RelE/ParE family toxins are the toxic halves of bacterial toxin-antitoxin pairs, and the target here is one from an Anaerolineae bacterium. The site poses a mixed problem. A greasy patch sits beside two large aromatic residues, and charges of both signs are scattered around them. A binder has to bury oily surface without stranding a charge, and match each charge with its opposite.

The binder is a nanobody, which grips mainly through three loops, CDR1, CDR2 and CDR3. Every structure and every verdict on binding below is computed; none was measured in a lab. Numbering simply counts along each chain.

Target: MAGYKVVLSKRASKGLARLSPAARRTAEQVIETYLTTTPLTPIPGKTKRLRGKLAYLMQYDLSYGDRLWYWVDQAEHKVYIEYIGPHP

Starting nanobody: QVQLVESGGGSVQAGGSLRLSCAASGSFSDDYTVGWFRQAPGKEREGVAALLLGFDEPYYADSVKGRFTVSLDNAKNTVYLQMNSLKPEDTALYYCAAIDKPNPRKLSTSGYDYWGQGTQVTVSA

Backbone model:
């Protein structure tokens, strides 16, 4: 039941494919559940807004130092994922 | 640090088609958003279409949806606007615009840093 459509950048798609199997399953679950349904609701200890020129991005902390960077277009009901992977 | 040059404008009869090109002399990265805008004499510049390059994700104004298509040719560093089923109200000076980040304000002129000089499209009844 999709409230939001999730769109991955080319960079994020490659990053997802490079994750370990366990990390990839976690990222896919976050995409299919949290990002599709309630992407604007902060999750303490999991989500935070980035700083500086990246302040338009939210970070979702995946396991083992991997993260997912995203922004939400409320008007279009879309979530854009710019990056998936370790700390850049 | 891109320069944008539009081409492909011209005169056509209503119902006709044109394809506009926006060639960049610098580099587009996947972070760029490219937009097409238009301005008829005496009117404000309005957004027509936009493309988030890193996502290959297009956006369209309601007035052109279904008739216009924006696309990217990575090899040529060029963005196209295919305009089909043209109407006299599509007559305008068309501008290509760009910014080196995803632009959530897609069709707003204030969201773009770089602008071309424009190419004229004239659609006769």

## Phe55 and Pro102

In CDR2, the binder's Phe55 packs on target Val7, Leu8, Ser9, Tyr80, Ile81 and Glu82. In CDR3, its Pro102 packs on Glu82. This variant makes two swaps, Phe55 to Leu and Pro102 to Asn. Would you keep it or drop it?

Result: Drop it; predicted binding suffers badly. The model can't place this variant with confidence, so there are no new contacts to read. Leucine is smaller than phenylalanine and not aromatic, which may leave the patch poorly filled, but the swaps aren't separated.

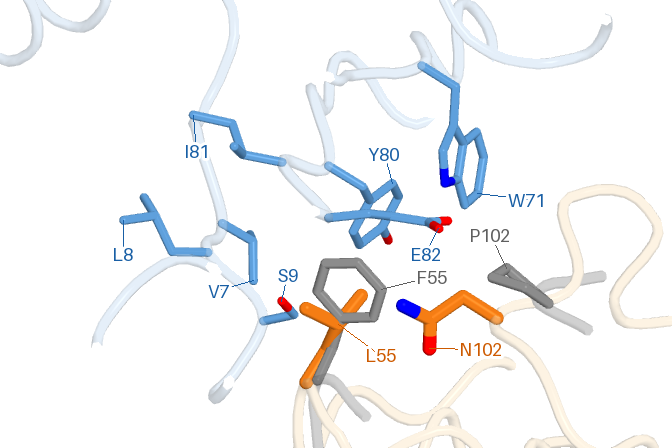
Phe55 to Leu and Pro102 to Asn near target Leu8, Trp71, Tyr80 and Ile81, with the old side chain gray, the new one orange and the target's residues blue. Only one of the repeated predictions is pictured each time, with dashes for its possible hydrogen bonds; the description keeps to bonds found in a majority of the models.

## Leu53, Phe55 and Tyr59

Three CDR2 swaps come together: Leu53 to Arg, Phe55 to Trp and Tyr59 to Arg. Leu53 only grazes target Lys10, Phe55 fills the greasy patch, and Tyr59 packs on Glu76. Would one anticipate weaker binding than the working design's?

Result: Yes, much weaker binding is predicted. Again the modelled pose is too uncertain to yield contacts. Arg53 would bring a positive charge towards Lys10, a plausible problem, though any of the three could be to blame.

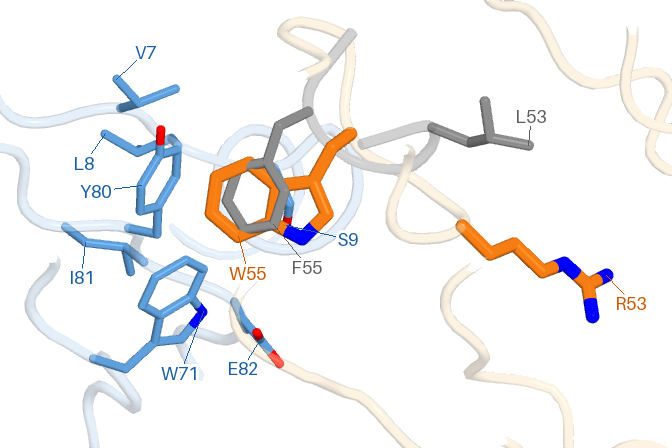
Phe55 to Trp and Leu53 to Arg near target Val7, Leu8, Tyr80 and Ile81.

## Lys106

Lys106, in CDR3, forms a salt bridge with target Asp73. The variant has one swap, Lys106 to Arg. In which direction does predicted binding move?

Result: No clear direction; predicted binding is about the same, and the working design stays. Arg106 keeps the salt bridge and adds a hydrogen bond to Tyr80. Both side chains are positively charged, which probably explains why they are interchangeable here.

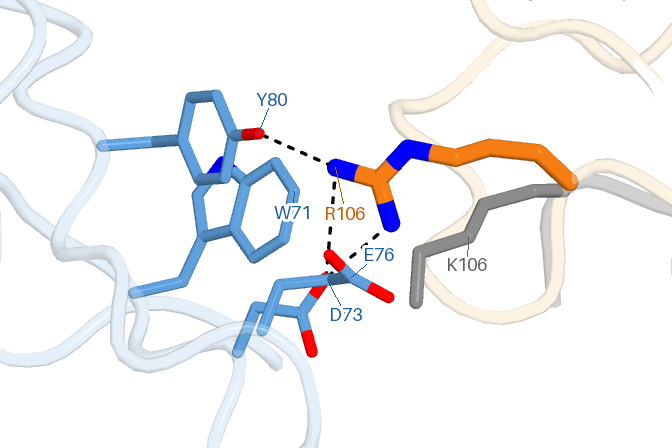
Lys106 to Arg near target Trp71, Asp73, Glu76 and Tyr80.

## Leu52 and Glu57

Leu52 packs on target Trp71 and Tyr80. Glu57, also in CDR2, pairs with Lys78 in a salt bridge and packs on Tyr80. The swaps are Leu52 to Glu and Glu57 to Asn. Would they strengthen the binder's grip?

Result: No, the predicted grip weakens greatly, with no trustworthy pose. The pair puts a charge where an oily residue sat and removes one that had a partner. Either change could hurt, and this variant can't say which matters more.

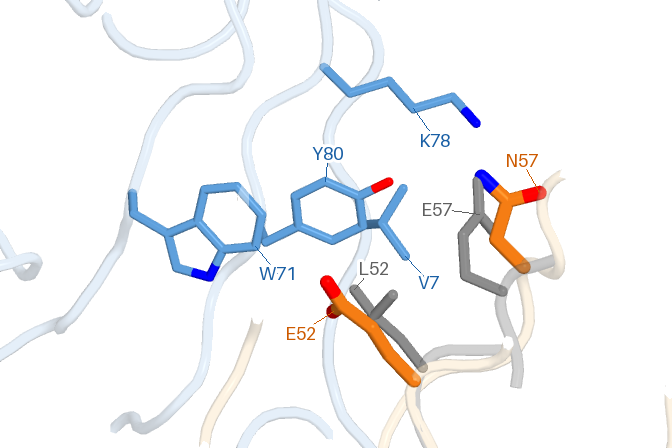
Glu57 to Asn and Leu52 to Glu near target Val7, Trp71, Lys78 and Tyr80.

## Gly54

Gly54 sits in CDR2, where its backbone hydrogen-bonds with the backbone of target Lys10. The single swap is Gly54 to Ala. Does predicted binding survive it intact?

Result: Yes, and it improves, so Ala54 joins the working design. The backbone hydrogen bond remains, while Leu52 loses its packing on Tyr80. The contacts don't explain the gain; alanine typically makes a loop less flexible than glycine does, which may help.

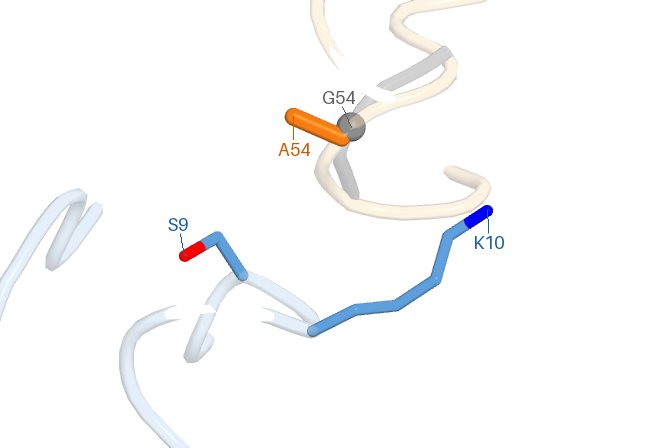
Gly54 to Ala near target Ser9 and Lys10.

## Leu52 and Phe55

Leu52 now packs on target Trp71 alone, while Phe55 still covers the greasy patch from Val7 to Glu82. The swaps are Leu52 to Phe and Phe55 to Ile. Keep this variant or drop it?

Result: Drop it; predicted binding falls sharply and the pose is unreliable. Both replacements are oily, so greasiness alone doesn't seem to be enough. Shape probably matters too, at one position or both.

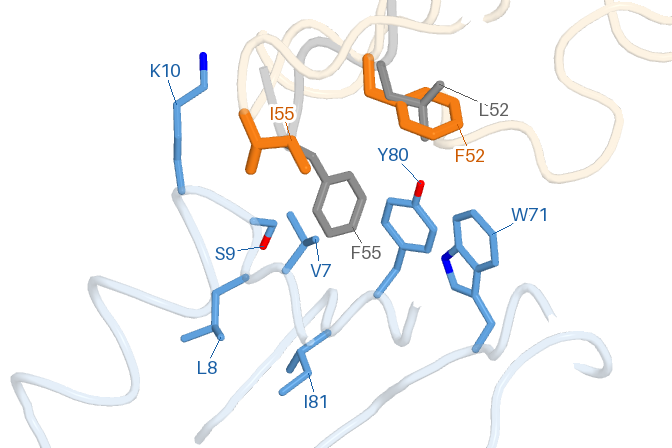
Phe55 to Ile and Leu52 to Phe, the variant laid onto the earlier design's pose, near target Leu8, Trp71, Tyr80 and Ile81.

## Leu52 and Leu53

Leu52 packs on target Trp71, and the backbone of its neighbor Leu53 hydrogen-bonds to Lys10. Both become tyrosine: Leu52 to Tyr and Leu53 to Tyr. Would one anticipate weaker binding than before?

Result: Yes, far weaker binding is predicted. Tyr52 still packs on Trp71, but Tyr53 loses the backbone hydrogen bond and merely brushes Lys10. Lys106 also gives up its hydrogen bond to Tyr80. Two bulky side chains in a row may shift the loop.

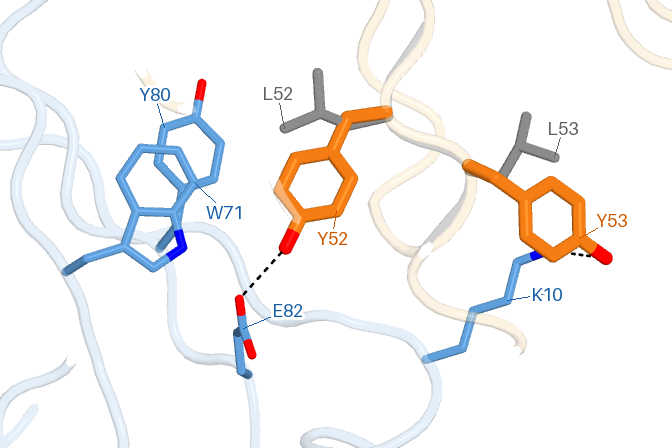
Leu52 to Tyr and Leu53 to Tyr near target Lys10, Trp71, Tyr80 and Glu82.

## Ala54, Phe55 and Lys106

This variant combines Ala54 to Ser, Phe55 to Tyr and Lys106 to Asn. Ala54 holds target Lys10 backbone to backbone, Phe55 fills the greasy patch, and Lys106 has its salt bridge with Asp73 plus contacts to Tyr80. Which way does predicted binding go?

Result: Downward; binding is predicted to be worse. Ser54 keeps the backbone bond, and Tyr55 keeps most of the packing while adding a hydrogen bond to Trp71. Asn106 holds nothing steadily. The lost salt bridge is a likely cause, though not an isolated one.

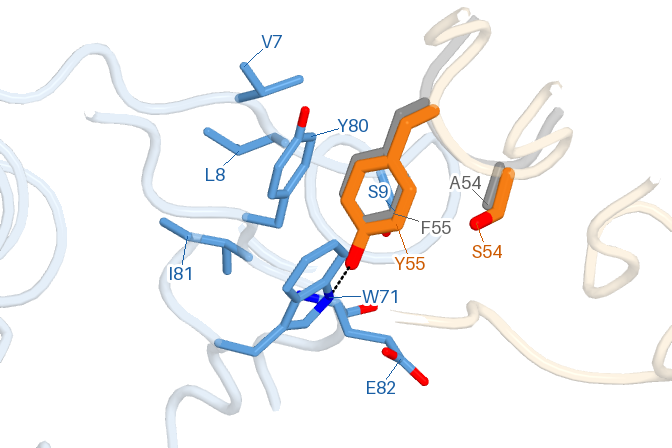
Phe55 to Tyr and Ala54 to Ser near target Leu8, Trp71, Tyr80 and Ile81.

## Phe55

Now Phe55 to Tyr is tried alone, on the same patch of Val7, Leu8, Ser9, Tyr80, Ile81 and Glu82. Would it strengthen how the binder grips the target?

Result: No, predicted binding stays roughly where it was, and Phe55 is retained. Tyr55 gains hydrogen bonds to Trp71 and Glu82 but no longer packs on Val7, and Lys106 loses its hydrogen bond to Tyr80. Gains and losses may simply offset.

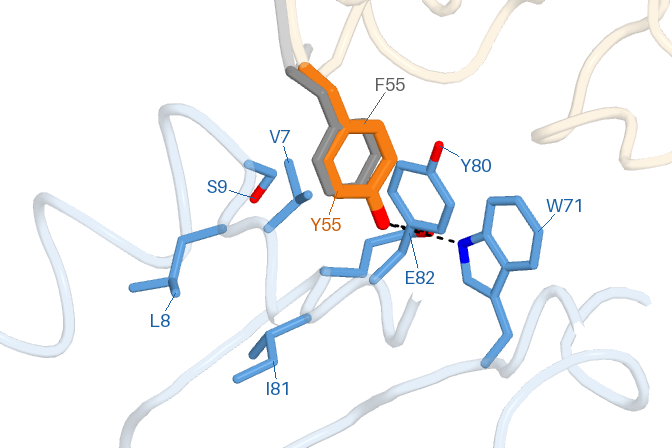
Phe55 to Tyr near target Val7, Leu8, Trp71, Tyr80 and Glu82.

## Asp30 and Ala54

Asp30, in CDR1, forms a salt bridge with target Lys10, the same residue that Ala54 holds through its backbone. The swaps are Asp30 to Gly and Ala54 to Val. Does predicted binding survive them intact?

Result: No, it weakens greatly, and no dependable pose emerges. Glycine has no charge to offer Lys10, and valine is bulkier than alanine. Either could be responsible.

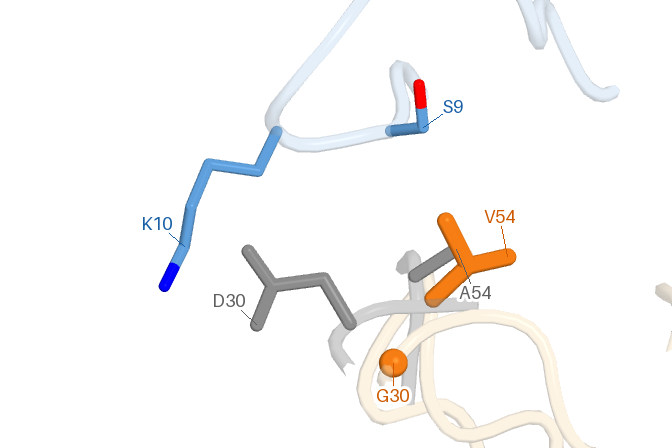
Ala54 to Val and Asp30 to Gly near target Ser9 and Lys10.

## Phe55, Asn103 and Lys106

Phe55 to Tyr and Lys106 to Arg return, joined by Asn103 to Thr in CDR3. Phe55 and Lys106 have their familiar contacts with the greasy patch and with Asp73 and Tyr80; Asn103 has no steady one. Keep this variant or drop it?

Result: Keep it; predicted binding improves, and all three swaps carry forward. Tyr55 hydrogen-bonds to Trp71 and Glu82, Arg106 keeps both its polar contacts, and Thr103 just grazes Trp71. Tyr55 and Arg106 each made little difference alone, so the gain may come from Thr103 or from the combination. The contacts don't settle it.

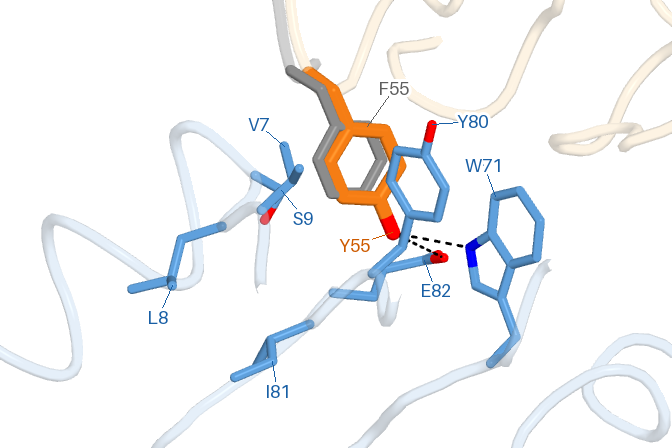
Phe55 to Tyr near target Val7, Leu8, Trp71, Tyr80 and Glu82.

## Leu52 and Glu57 again

Leu52 packs on target Trp71 and Tyr80 once more. Glu57 has its salt bridge with Lys78 and both packs on and hydrogen-bonds to Tyr80. The swaps are Leu52 to Val and Glu57 to Phe. Would one anticipate weaker binding?

Result: Yes, much weaker binding is predicted, without a reliable pose. Phenylalanine can't pair with Lys78's charge, and valine is smaller than leucine. The two effects remain tangled.

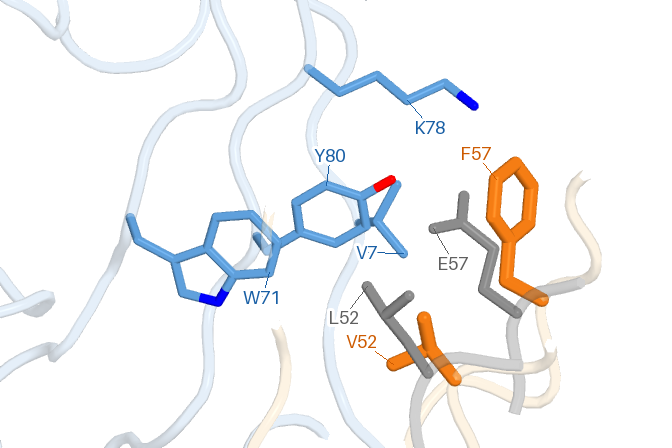
Glu57 to Phe and Leu52 to Val near target Val7, Trp71, Lys78 and Tyr80.

## Tyr55, Pro102 and Pro104

Tyr55 covers the greasy patch and hydrogen-bonds to target Trp71 and Glu82. In CDR3, Pro102 packs on Tyr56 and Trp71, and Pro104 on Trp71. The swaps are Tyr55 to Val, Pro102 to Phe and Pro104 to Tyr. In which direction does predicted binding move?

Result: Sharply downward, with the pose lost to uncertainty. Valine is much smaller than tyrosine and can't make its side-chain hydrogen bonds, a plausible part of the trouble. The proline swaps may contribute too.

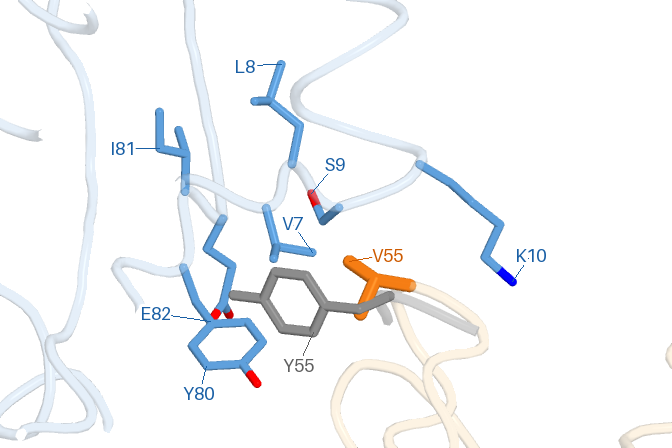
Tyr55 to Val, the variant laid onto the earlier design's pose, near target Val7, Leu8, Tyr80 and Ile81.

## Asp31, Tyr55 and Tyr59

Asp31, in CDR1, lightly touches target Tyr56. Tyr55 has its broad contacts, and Tyr59 packs on and hydrogen-bonds to Glu76. The swaps are Asp31 to Asn, Tyr55 to Leu and Tyr59 to Ile. Would they strengthen the grip?

Result: No, the predicted grip is far weaker, and the contacts can't be read. Leucine and isoleucine both lack the aromatic ring and hydroxyl they replace. That may explain the drop, but Asn31 can't be judged from this trio.

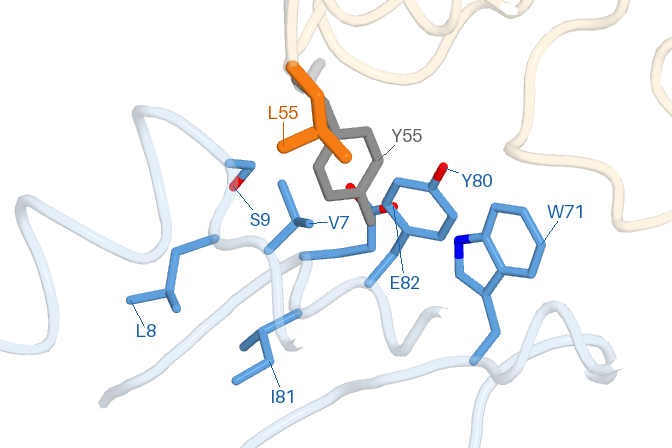
Tyr55 to Leu near target Val7, Leu8, Trp71, Tyr80 and Ile81.

## Asp31 and Pro104

Asp31 to Asn comes back, this time with Pro104 to Ala. Asp31 has only its light touch on target Tyr56, and Pro104 packs on Trp71. Does predicted binding survive intact?

Result: Yes, and it improves, so both swaps enter the working design. Asn31 hydrogen-bonds to Tyr56 and Glu82, while Ala104 packs on Asp73 instead of Trp71. Removing a negative charge near acidic Glu82 probably helps, though Ala104's share is unknown.

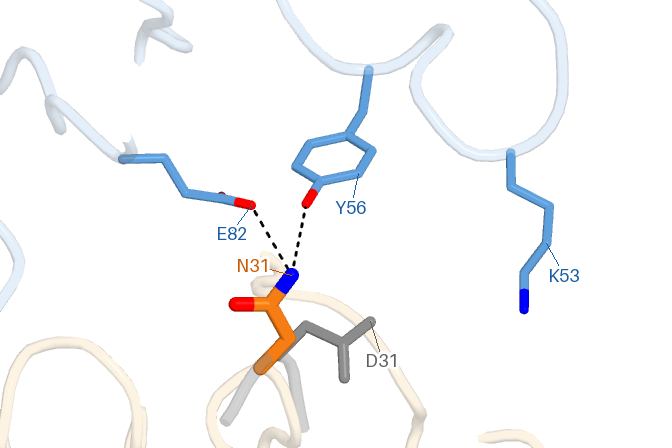
Asp31 to Asn near target Lys53, Tyr56 and Glu82.

## Glu57

One swap, Glu57 to Trp, tests the residue that pairs with target Lys78 and also contacts Tyr80. Keep this variant or drop it?

Result: Drop it; predicted binding suffers badly. Trp57 packs on Val7 and Tyr80, but the salt bridge is gone, and Arg106 loses its hydrogen bond to Tyr80. With no other swap involved, the likeliest reading is that extra packing doesn't repay the lost charge pair.

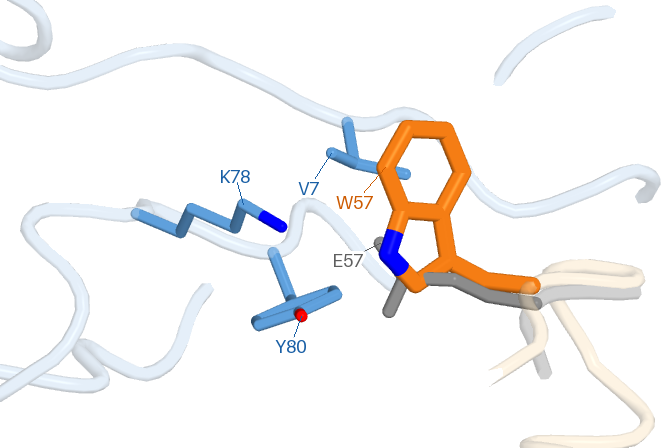
Glu57 to Trp near target Val7, Lys78 and Tyr80.

## Asp100, Thr103 and Arg106

Three CDR3 swaps arrive together: Asp100 to Asn, Thr103 to Asp and Arg106 to Gln. Asp100 has no steady target contact, Thr103 grazes Trp71, and Arg106 binds Asp73 and Tyr80. Would one anticipate weaker binding than the working design's?

Result: Yes, far weaker binding is predicted. Asn100 still touches nothing steadily, Asp103 packs on Tyr56, and Gln106 hardly meets Asp73. Glutamine has no charge for a salt bridge, a probable factor among three.

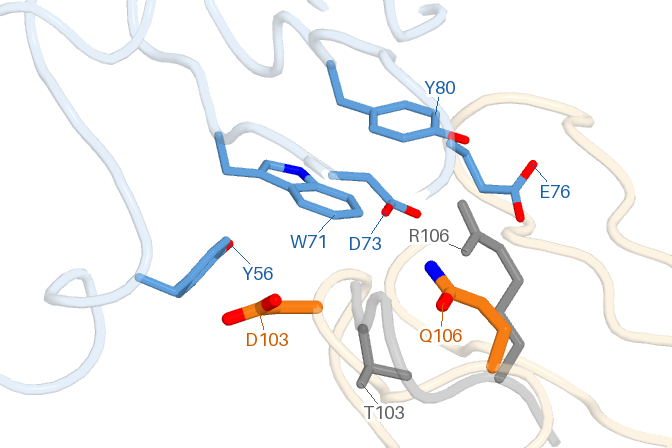
Arg106 to Gln and Thr103 to Asp near target Tyr56, Trp71, Asp73 and Tyr80.

## Tyr59

Tyr59, at the far end of CDR2, hydrogen-bonds to target Glu76. The lone swap is Tyr59 to Trp. In which direction does predicted binding move?

Result: Neither; binding is predicted to be about the same, and Tyr59 stays. Trp59 packs on Glu76 without the hydrogen bond. Another large aromatic side chain seems able to cover this spot.

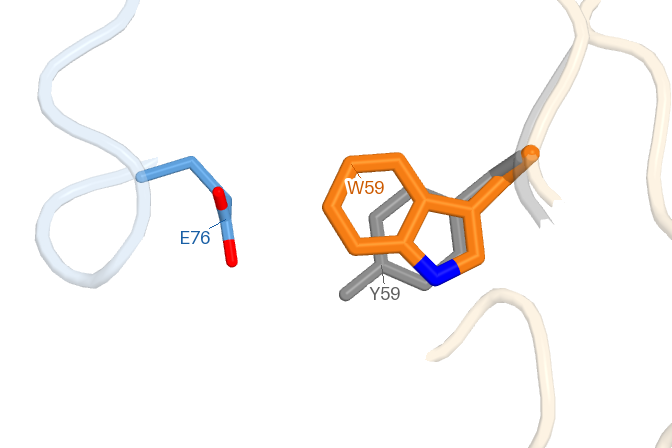
Tyr59 to Trp near target Glu76.

## Asn31, Tyr59 and Thr103

The swaps are Asn31 to Phe, Tyr59 to Gly and Thr103 to Tyr. Asn31 hydrogen-bonds to target Tyr56 and Glu82, Tyr59 to Glu76, and Thr103 grazes Trp71. Would this variant strengthen the grip?

Result: No, the predicted grip weakens greatly. None of the three new residues has a steady contact, and Leu53's backbone hydrogen bond to Lys10 goes too. Phenylalanine can't replace asparagine's side-chain hydrogen bonds, and glycine has no side chain at all, but the blame can't be divided.

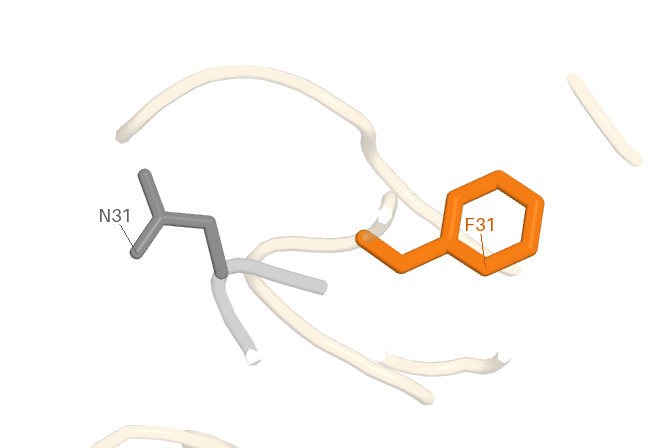
Asn31 to Phe, with the old binder laid onto the new pose and no target residue close enough to be drawn.

## What this target wants from a binder

The best design overall is the one that gained Asn31 and Ala104, on top of Ala54, Tyr55, Thr103 and Arg106. It is predicted to bind far better than the starting nanobody.

Final design: QVQLVESGGGSVQAGGSLRLSCAASGSFSDNYTVGWFRQAPGKEREGVAALLLAYDEPYYADSVKGRFTVSLDNAKNTVYLQMNSLKPEDTALYYCAAIDKPTARRLSTSGYDYWGQGTQVTVSA

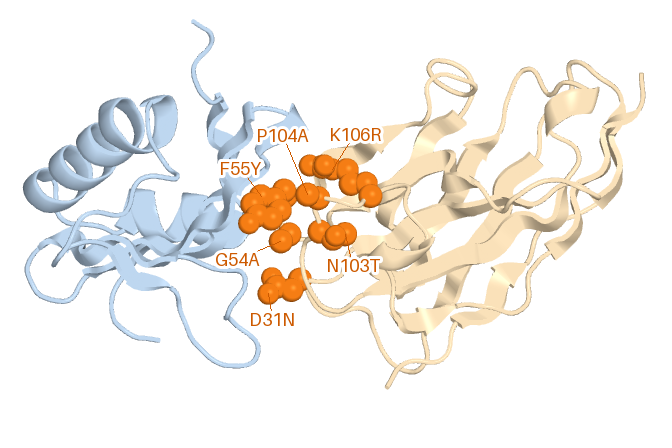
The whole final complex, target pale blue and binder pale orange, with the side chains that differ from the start as orange spheres.

The predictions favor a CDR2 that does most of the work. Position 55 wants a ring of moderate size: phenylalanine and tyrosine perform alike, while every variant with leucine, isoleucine, valine or tryptophan there fails, always alongside other swaps. Position 52 favors leucine against target Trp71 and Tyr80, with the same caveat about its replacements.

Position 57 gives the clearest warning. Keep glutamate opposite Lys78, because tryptophan alone costs a great deal. At position 54, alanine beats glycine; serine and valine appear only in losing combinations. Position 53 is best left as leucine, whose backbone holds Lys10. Position 59 accepts tyrosine or tryptophan beside Glu76.

In CDR3, position 106 wants a positive charge for Asp73, and lysine or arginine will do. Uncharged replacements appear only in losing variants. Small Ala104 and Thr103 belong to winning sets, but neither is proven alone. Pro102 is safest kept.

In CDR1, asparagine at 31 looks well suited to Tyr56 and Glu82, though it was never tested by itself. Asp30 is worth keeping, since its one replacement came in a losing pair.

Above all, the predictions advise against trading a matched charge for grease, or a well-fitted ring for a smaller oily side chain.